# Tuning a helical minibinder against a PilZ domain-containing protein

The site on this PilZ domain-containing protein poses a problem of mixed chemistry. Acidic side chains lie right beside nonpolar ones along a loop and a strand, and a neighboring helical region sets small hydrophobic residues among charges of both signs. A binder has to cover the nonpolar surface while leaving each charged group either a partner or access to water.

Target sequence: MSLFKPRTAMKPPGEDRRASPRRAVNARGVVCGMDIEVACLIVDLSDGGVRVRMDRGSALPREVVVVDVAQAVAYPAEVVWQRGQEAGLRQTGAKSLRGVTPARLVPARDAWLRAGGR

Starting binder, a 64-residue pair of helices: SEEAIREFLRMMHRNIGRLRRHYRLALRRGTPEERADARRVYEEMLRNFPRRVRAFLEEQAARQ

Computed backbone of the complex, before any changes:
Amino acid sequence: MSLFKPRTAMKPPGEDRRASPRRAVNARGVVCGMDIEVACLIVDLSDGGVRVRMDRGSALPREVVVVDVAQAVAYPAEVVWQRGQEAGLRQTGAKSLRGVTPARLVPARDAWLRAGGR
Amino acid sequence: SEEAIREFLRMMHRNIGRLRRHYRLALRRGTPEERADARRVYEEMLRNFPRRVRAFLEEQAARQ
């Protein structure tokens, strides 16, 4: 859907290629797994995707959990692509870290606490 | 590098130990479902540990 219905000869860049809405969030996060824990910025978030910029360019395993520290939420995720410190991931939905934590998310909850989560 | 290997092992051992402690707590105070979940995750981690170590070392060797 175009946001500008009377159109000039110029088109807004990038808007006509969007498959789903993305929200720029710039939230403090942690990318974690059994052998990795690296601070990151969650750059944007959509229903099925997460993009992060990590504090260092650690090679990521295929499956990770992305933690949003302020929101106390874990996103189990699969790495789709990585370029240096930036990665794009497919995520399967937020899990709260404040309630009962399934065993698979225990390492992510600990990473959340180490990052100052409350 | 040697530092990268040391950090990898430190993190793996920390997480294995944490899952062990979680399983012990589930045995003492968990529901049957919580016990089964904690056991499965912990045992899966133990089974996968040697393979993850080997994969990490092979990746390090390929990078020099």
């Amino acid at each position: 859907m175009s946001l500008f219905k009377p159109r000039t000869a110029m088109k807004p860049p990038g808007e006509d290629r969007r498959a789903s809405p993305r929200r720029a969030v710039n939230a403090r996060g942690v990318v974690c797994g059994m052998d990795i824990e690296v601070a990151c910025l969650i750059v944007d978030l959509s229903d099925g995707g997460v993009r992060v910029r990590m504090d260092r360019g650690s090679a990521l395993p295929r499956e990770v959990v992305v933690v949003d520290v302020a929101q106390a939420v874990a996103y189990p995720a699969e790495v789709v692509w990585q370029r240096g410190q930036e990665a794009g991931l497919r995520q399967t939905g937020a899990k709260s870290l404040r309630g009962v934590t399934p065993a698979r998310l225990v390492p992510a909850r600990d990473a959340w606490l180490r990052a100052g989560g409350r | 590098s040697e530092e990268a290997i040391r950090e990898f092992l430190r993190m793996m051992h920390r997480n294995i130990g944490r899952l062990r402690r979680h399983y012990r707590l589930a045995l003492r105070r968990g529901t049957p479902e919580e016990r089964a979940d904690a056991r499965r995750v912990y045992e899966e981690m133990l089974r996968n540990f040697p393979r993850r170590v080997r994969a990490f070392l092979e990746e390090q060797a390929a990078r020099q």

All structures and outcomes here are computed, so a change in binding is a prediction rather than a measurement.

In the starting model, the binder's first helix runs from target Met34, Asp35, Ile36 and Glu37 to the helical region around target Val106 and Pro107. Binder Arg14 and Arg18 form salt bridges with target Glu37 and Asp110, respectively, and the second helix reaches both regions as well. Each mutant is made from and compared with the current lead, initially the starting design.

## Mutant 1: R52Q

Binder Arg52, in the second helix, rests against target Met34 and forms a salt bridge with target Asp35. R52Q is predicted to weaken binding greatly. The mutant has no reliable placement on the target. Glutamine is shorter and neutral, so loss of the charge pair is a plausible cause.

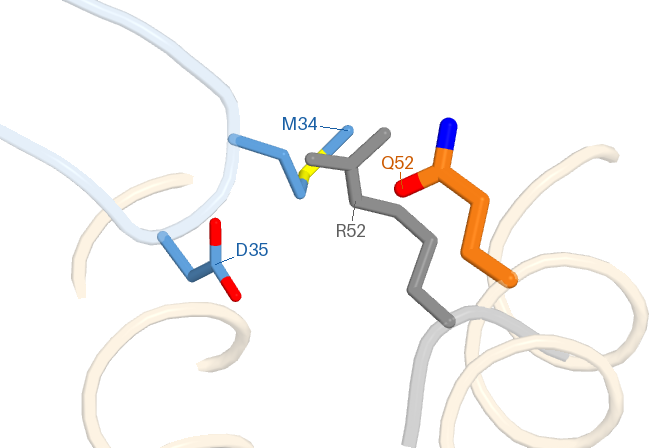
R52Q beside target Met34 and Asp35, with the old side chain in gray, the new one in orange and target residues in blue. Dashes in these pictures mark polar contacts in a single prediction; the text follows the consensus of the predictions, so the two can differ.

## Mutant 2: E34D

E34D shortens binder Glu34, a second-helix residue that only grazes target Val100. The calculation strongly disfavors it. Asp34 makes no lasting contact, but so small a loss hardly explains the result. Aspartate's lower tendency to form helices may contribute.

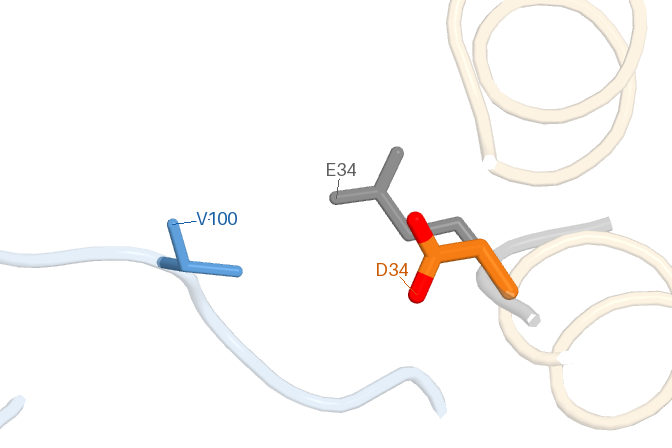
E34D on the binder, shown with target Val100.

## Mutant 3: V41M

In the second helix, binder Val41 sits against target Ala103 and Arg104. With V41M, the design scores far below the current lead, and its binding position becomes uncertain. The long methionine may not fit a space that suits compact valine.

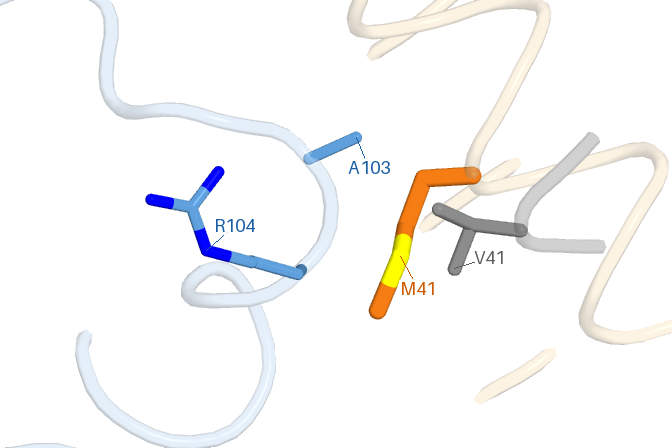
V41M next to target Ala103 and Arg104.

## Mutant 4: M11R and N15Q

M11R and N15Q both alter the first helix. Binder Met11 lies across target Asp35, Ile36 and Glu37, while binder Asn15 touches target Met34 and hydrogen bonds to its backbone. Together the edits are predicted to be very harmful, and no dependable complex emerges. Arginine may spoil the nonpolar packing, or glutamine may overreach the backbone partner, but their effects cannot be separated.

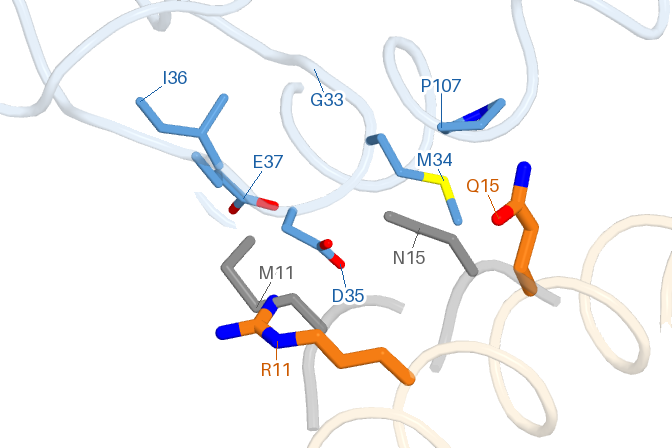
M11R and N15Q with target Gly33 through Glu37 and Pro107.

## Mutant 5: F8H

F8H changes the ring of binder Phe8, which leans on target Asp35 from the first helix. This mutant is predicted to bind much worse. Its contacts are too uncertain to read, though the smaller, more polar histidine probably offers a poorer packing surface.

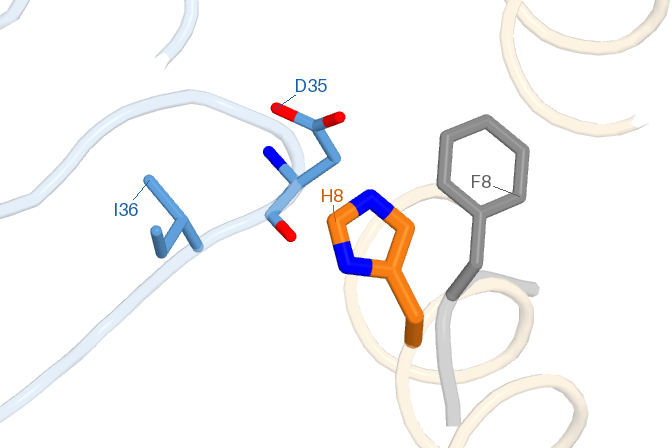
F8H overlaid on the current lead's pose, near target Asp35 and Ile36.

## Mutant 6: N15Q and D37R

N15Q and D37R replace binder residues that hydrogen bond to the target backbone: Asn15 at target Met34, and second-helix Asp37 at target Ala103. The pair is heavily disfavored by the calculation, which finds no convincing bound arrangement. Backbone partners have little freedom to move, so a longer side chain at either position could break the geometry.

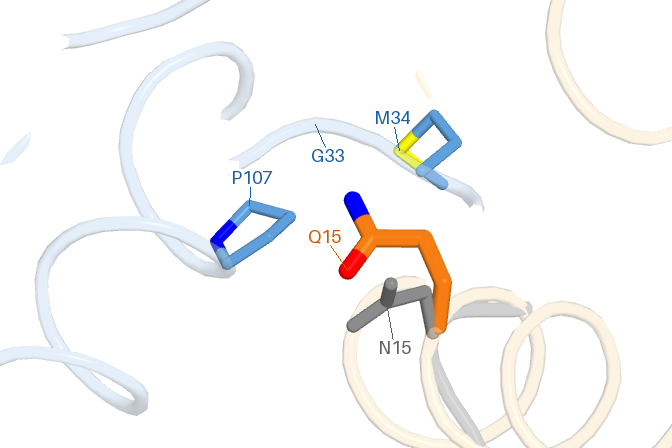
N15Q overlaid on the current lead's pose, with target Gly33, Met34 and Pro107.

## Mutant 7: F8W and R52V

F8W enlarges the binder ring that meets target Asp35, and R52V replaces the arginine that pairs with that aspartate and touches target Met34. The mutant scores far below the current lead and cannot be placed with any certainty. As with R52Q, the missing salt bridge is a suspect, although tryptophan's bulk could also matter.

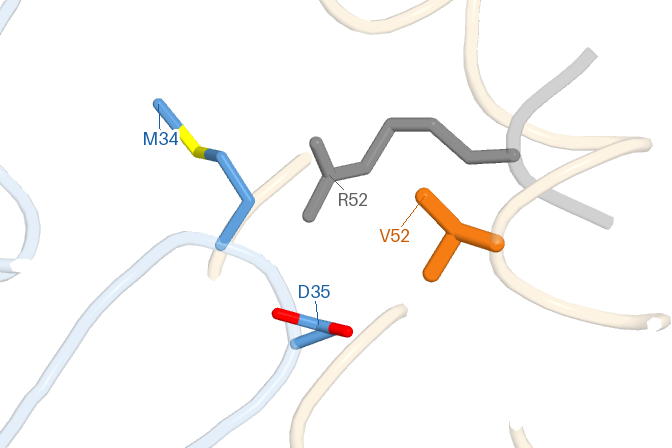
R52V alongside target Met34 and Asp35.

## Mutant 8: R29E and E34Q

R29E reverses the charge of binder Arg29, which ends the first helix and has no persistent target contact. E34Q neutralizes binder Glu34, at the fringe of target Val100. The combination is predicted to be helpful, and both edits pass into the current lead.

Glu29 still has no stable partner, and Gln34 still only brushes target Val100, so these contacts do not explain the gain. A changed charge balance around the binder's turn is one possibility, and neither edit can take the credit alone.

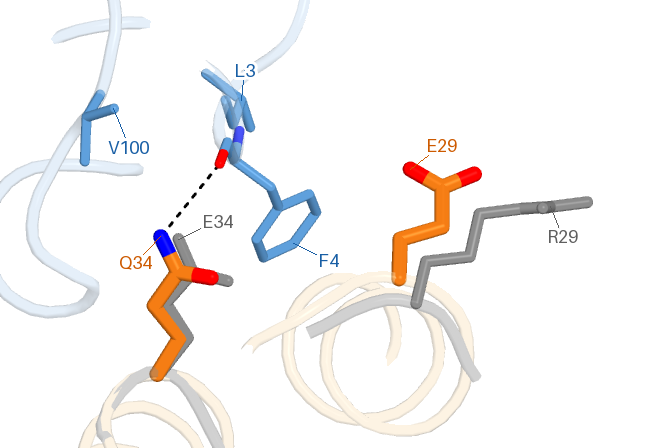
R29E and E34Q near target Leu3, Phe4 and Val100, with the old binder overlaid on the new pose.

## Mutant 9: M12S

Binder Met12, in the first helix, presses against target Met34 and Asp35. M12S is predicted to strengthen binding, and the current lead now carries it along with R29E and E34Q.

Ser12 hydrogen bonds to target Asp35. New packing also appears between binder Asn15 and target Pro107, and between binder Leu19 and target Met34. A hydroxyl is a natural partner for a carboxylate, and the smaller side chain may let the helix settle more snugly. An edit can thus alter contacts well beyond its own position.

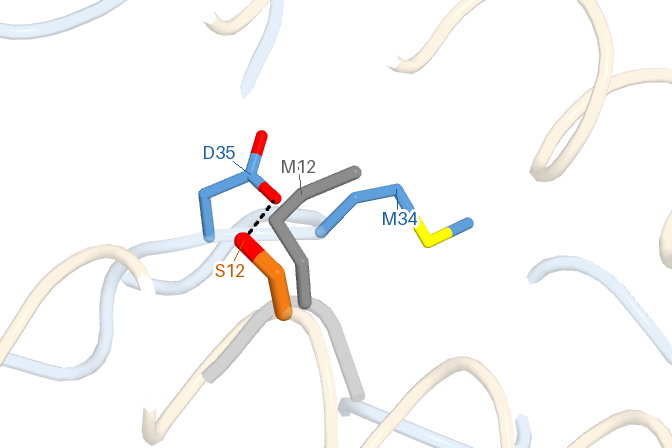
M12S with target Met34 and Asp35.

## Mutant 10: G30L

G30L adds a side chain at binder Gly30, in the loop between the helices and just within reach of target Phe4. The edit is predicted to be severely harmful, leaving no trustworthy model of the complex. Glycine can adopt backbone angles that strain other residues, and the turn may depend on that freedom.

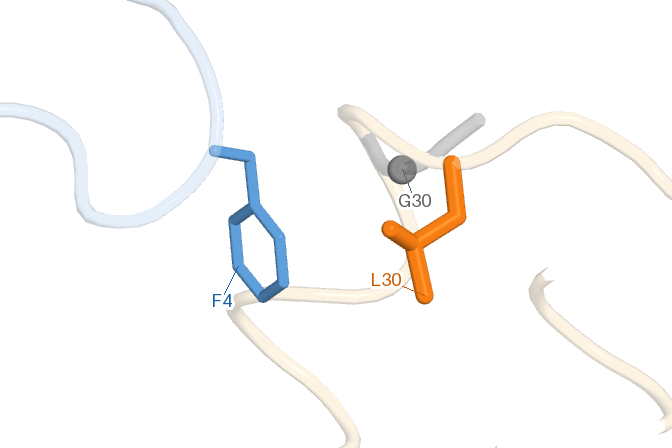
G30L overlaid on the current lead's pose, beside target Phe4.

## Mutant 11: L25I

Late in the first helix of the current lead, binder Leu25 lies against target Phe4. L25I is predicted to be harmless, but brings no advantage and is not kept. Ile25 has no regular contact with the target, which suggests that this piece of peripheral packing contributes little.

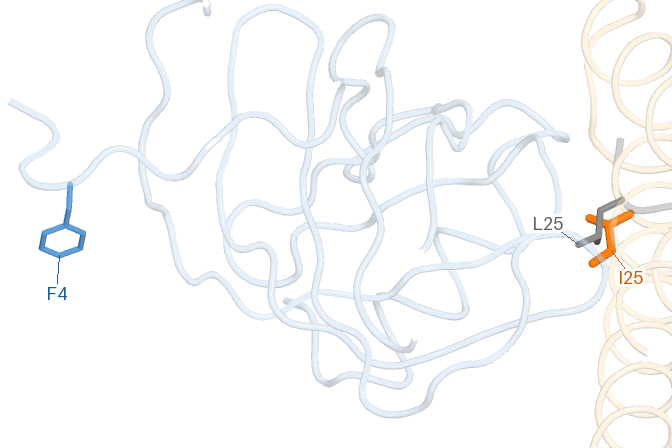
L25I and target Phe4.

## Mutant 12: F49E

F49E puts an acid in place of binder Phe49, a second-helix residue in marginal contact with target Asp35. Predicted binding weakens sharply, and the mutant finds no well-defined position. Glutamate may repel the aspartate, or the ring may be needed to support the binder's own fold.

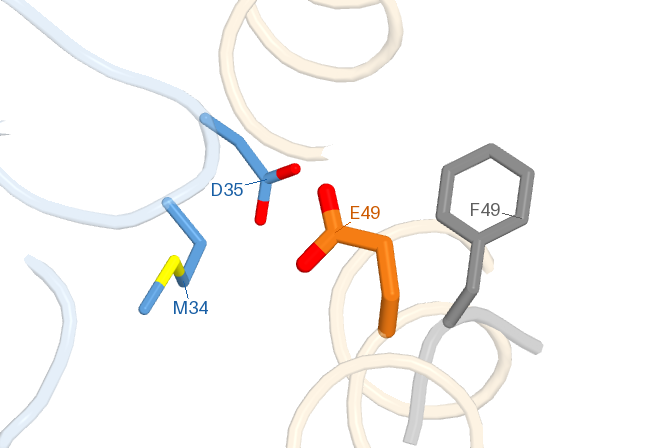
F49E overlaid on the current lead's pose, near target Met34 and Asp35.

## Mutant 13: E59L

Toward the end of the second helix, binder Glu59 rests on target Ala59. E59L scores about level with the current lead, which stays unchanged. Leu59 skims target Ala59, Leu60 and Pro61, while binder Arg52 regains packing against target Met34. The leucine probably covers too little surface to profit from being hydrophobic.

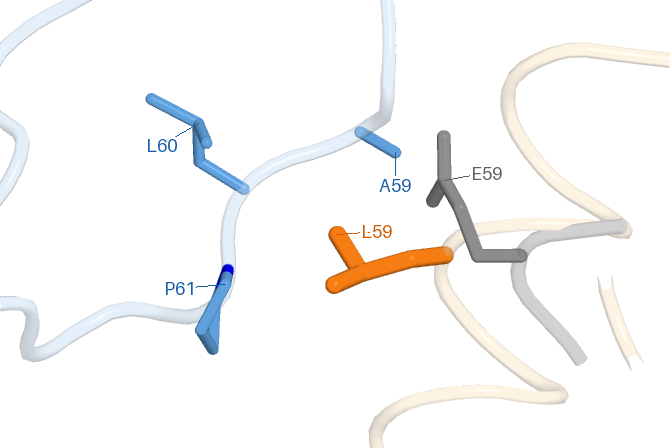
E59L with target Ala59, Leu60 and Pro61.

## Mutant 14: M11K and D37Y

M11K places a charge where binder Met11 covers target Asp35 and Ile36, and D37Y places a large ring where binder Asp37 bonds to the backbone of target Ala103. The mutant is predicted to bind far worse. No credible binding mode remains, and either lost packing or a lost hydrogen bond could be responsible.

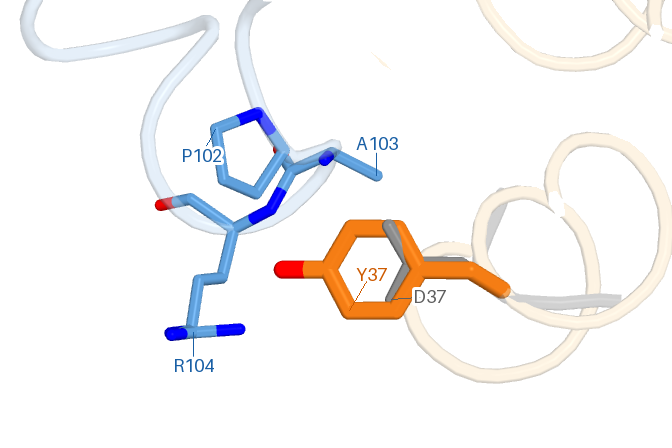
D37Y overlaid on the current lead's pose, with target Pro102, Ala103 and Arg104.

## Mutant 15: E29L and R63A

E29L replaces binder Glu29, which now lightly touches target Phe4. R63A trims binder Arg63, which hydrogen bonds to the backbone of target Gly57 from the end of the second helix. The calculation disfavors this pair. Neither new residue keeps a target contact, so the cost may reflect the missing hydrogen bond, the missing charge near the turn, or both.

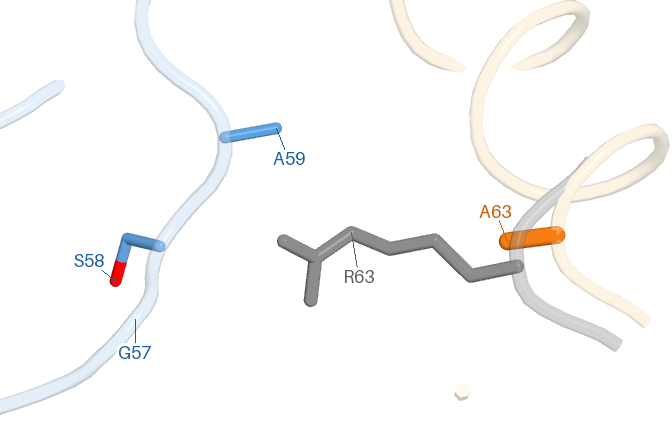
R63A near target Gly57, Ser58 and Ala59.

## Mutant 16: F8Q and G30I

F8Q removes the binder ring lying on target Asp35, while G30I replaces the loop glycine near target Phe4. Together they score far below the current lead, with no clear docking position. The result echoes F8H and G30L, so poorer packing and a strained turn may both contribute.

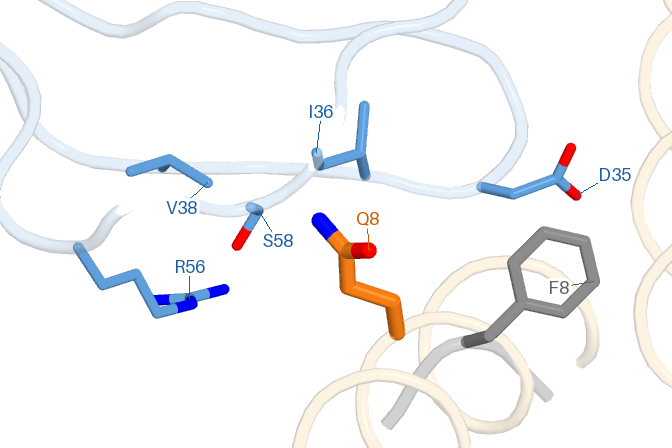
F8Q overlaid on the current lead's pose, with target Asp35, Ile36, Val38, Arg56 and Ser58.

## Mutant 17: Q34E and M45S

Q34E and M45S both fall in the second helix. In the current lead, binder Gln34 lies against target Phe4 and hydrogen bonds to its backbone, while binder Met45 touches target Met34. The pair is predicted to be harmless, with no clear gain, and is not carried forward.

Binder Glu34 loses hold of the target, but Ser45 still meets target Met34, now joined by binder Asn15 and Arg52. Binder Met11 loses its packing with target Ile36. These gains and losses may roughly cancel.

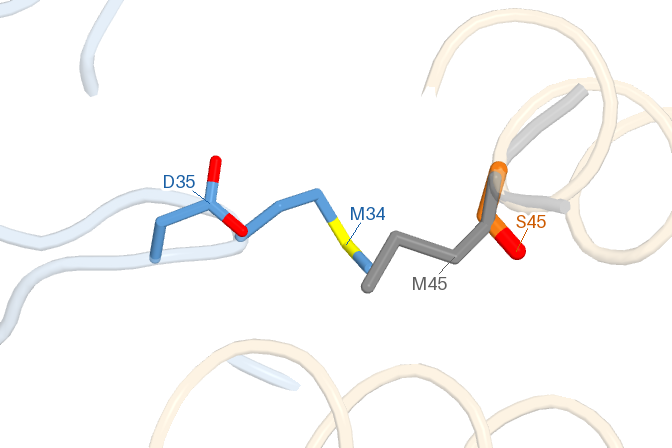
M45S beside target Met34 and Asp35.

## The final design and what the target wants

The best design of the series is mutant 9, which carries M12S, R29E and E34Q. It is predicted to bind far better than the start, with a well-defined modelled interface.

Final sequence: SEEAIREFLRMSHRNIGRLRRHYRLALREGTPEQRADARRVYEEMLRNFPRRVRAFLEEQAARQ

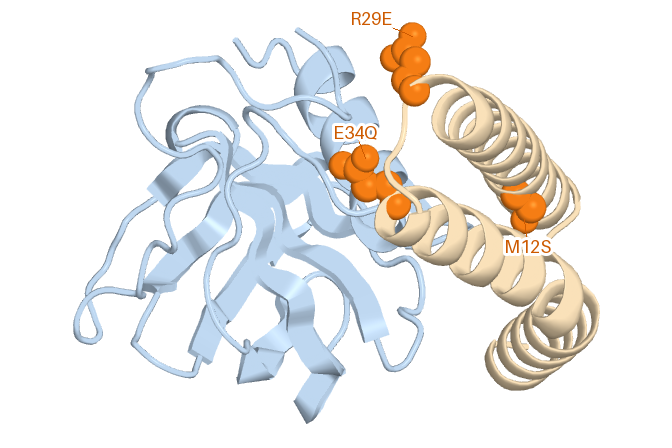
The final complex, with the target in pale blue, the binder in pale orange and the side chains changed by M12S, R29E and E34Q as orange spheres.

The predictions favor a binder that surrounds target Asp35 with complementary groups: a nonpolar ring at binder position 8, a small hydrogen bond donor at 12 and a positive arginine at 52. Nearby, binder Met11 and Leu19 supply hydrophobic packing. Binder Arg14 and Arg18 keep their salt bridges to target Glu37 and Asp110, although no mutant tests them.

Short polar side chains appear to suit the target's exposed backbone, with binder Asn15 reaching target Gly33 and Met34, and binder Asp37 reaching target Ala103. The evidence for these binder residues, as for Met11 and Arg63, comes only from paired edits. The calculation also prefers compact valine at binder position 41, glycine at 30 and phenylalanine at 49, and it favors Glu29 with Gln34 over the starting pair.

Binder positions 25 and 59 tolerate the substitutions tried, as does 45 when changed together with 34. The predictions argue against removing the charge at binder position 52, putting a polar side chain at 8 or an acid at 49, shortening 34 to aspartate, and adding bulk at 41 or in the turn at 30.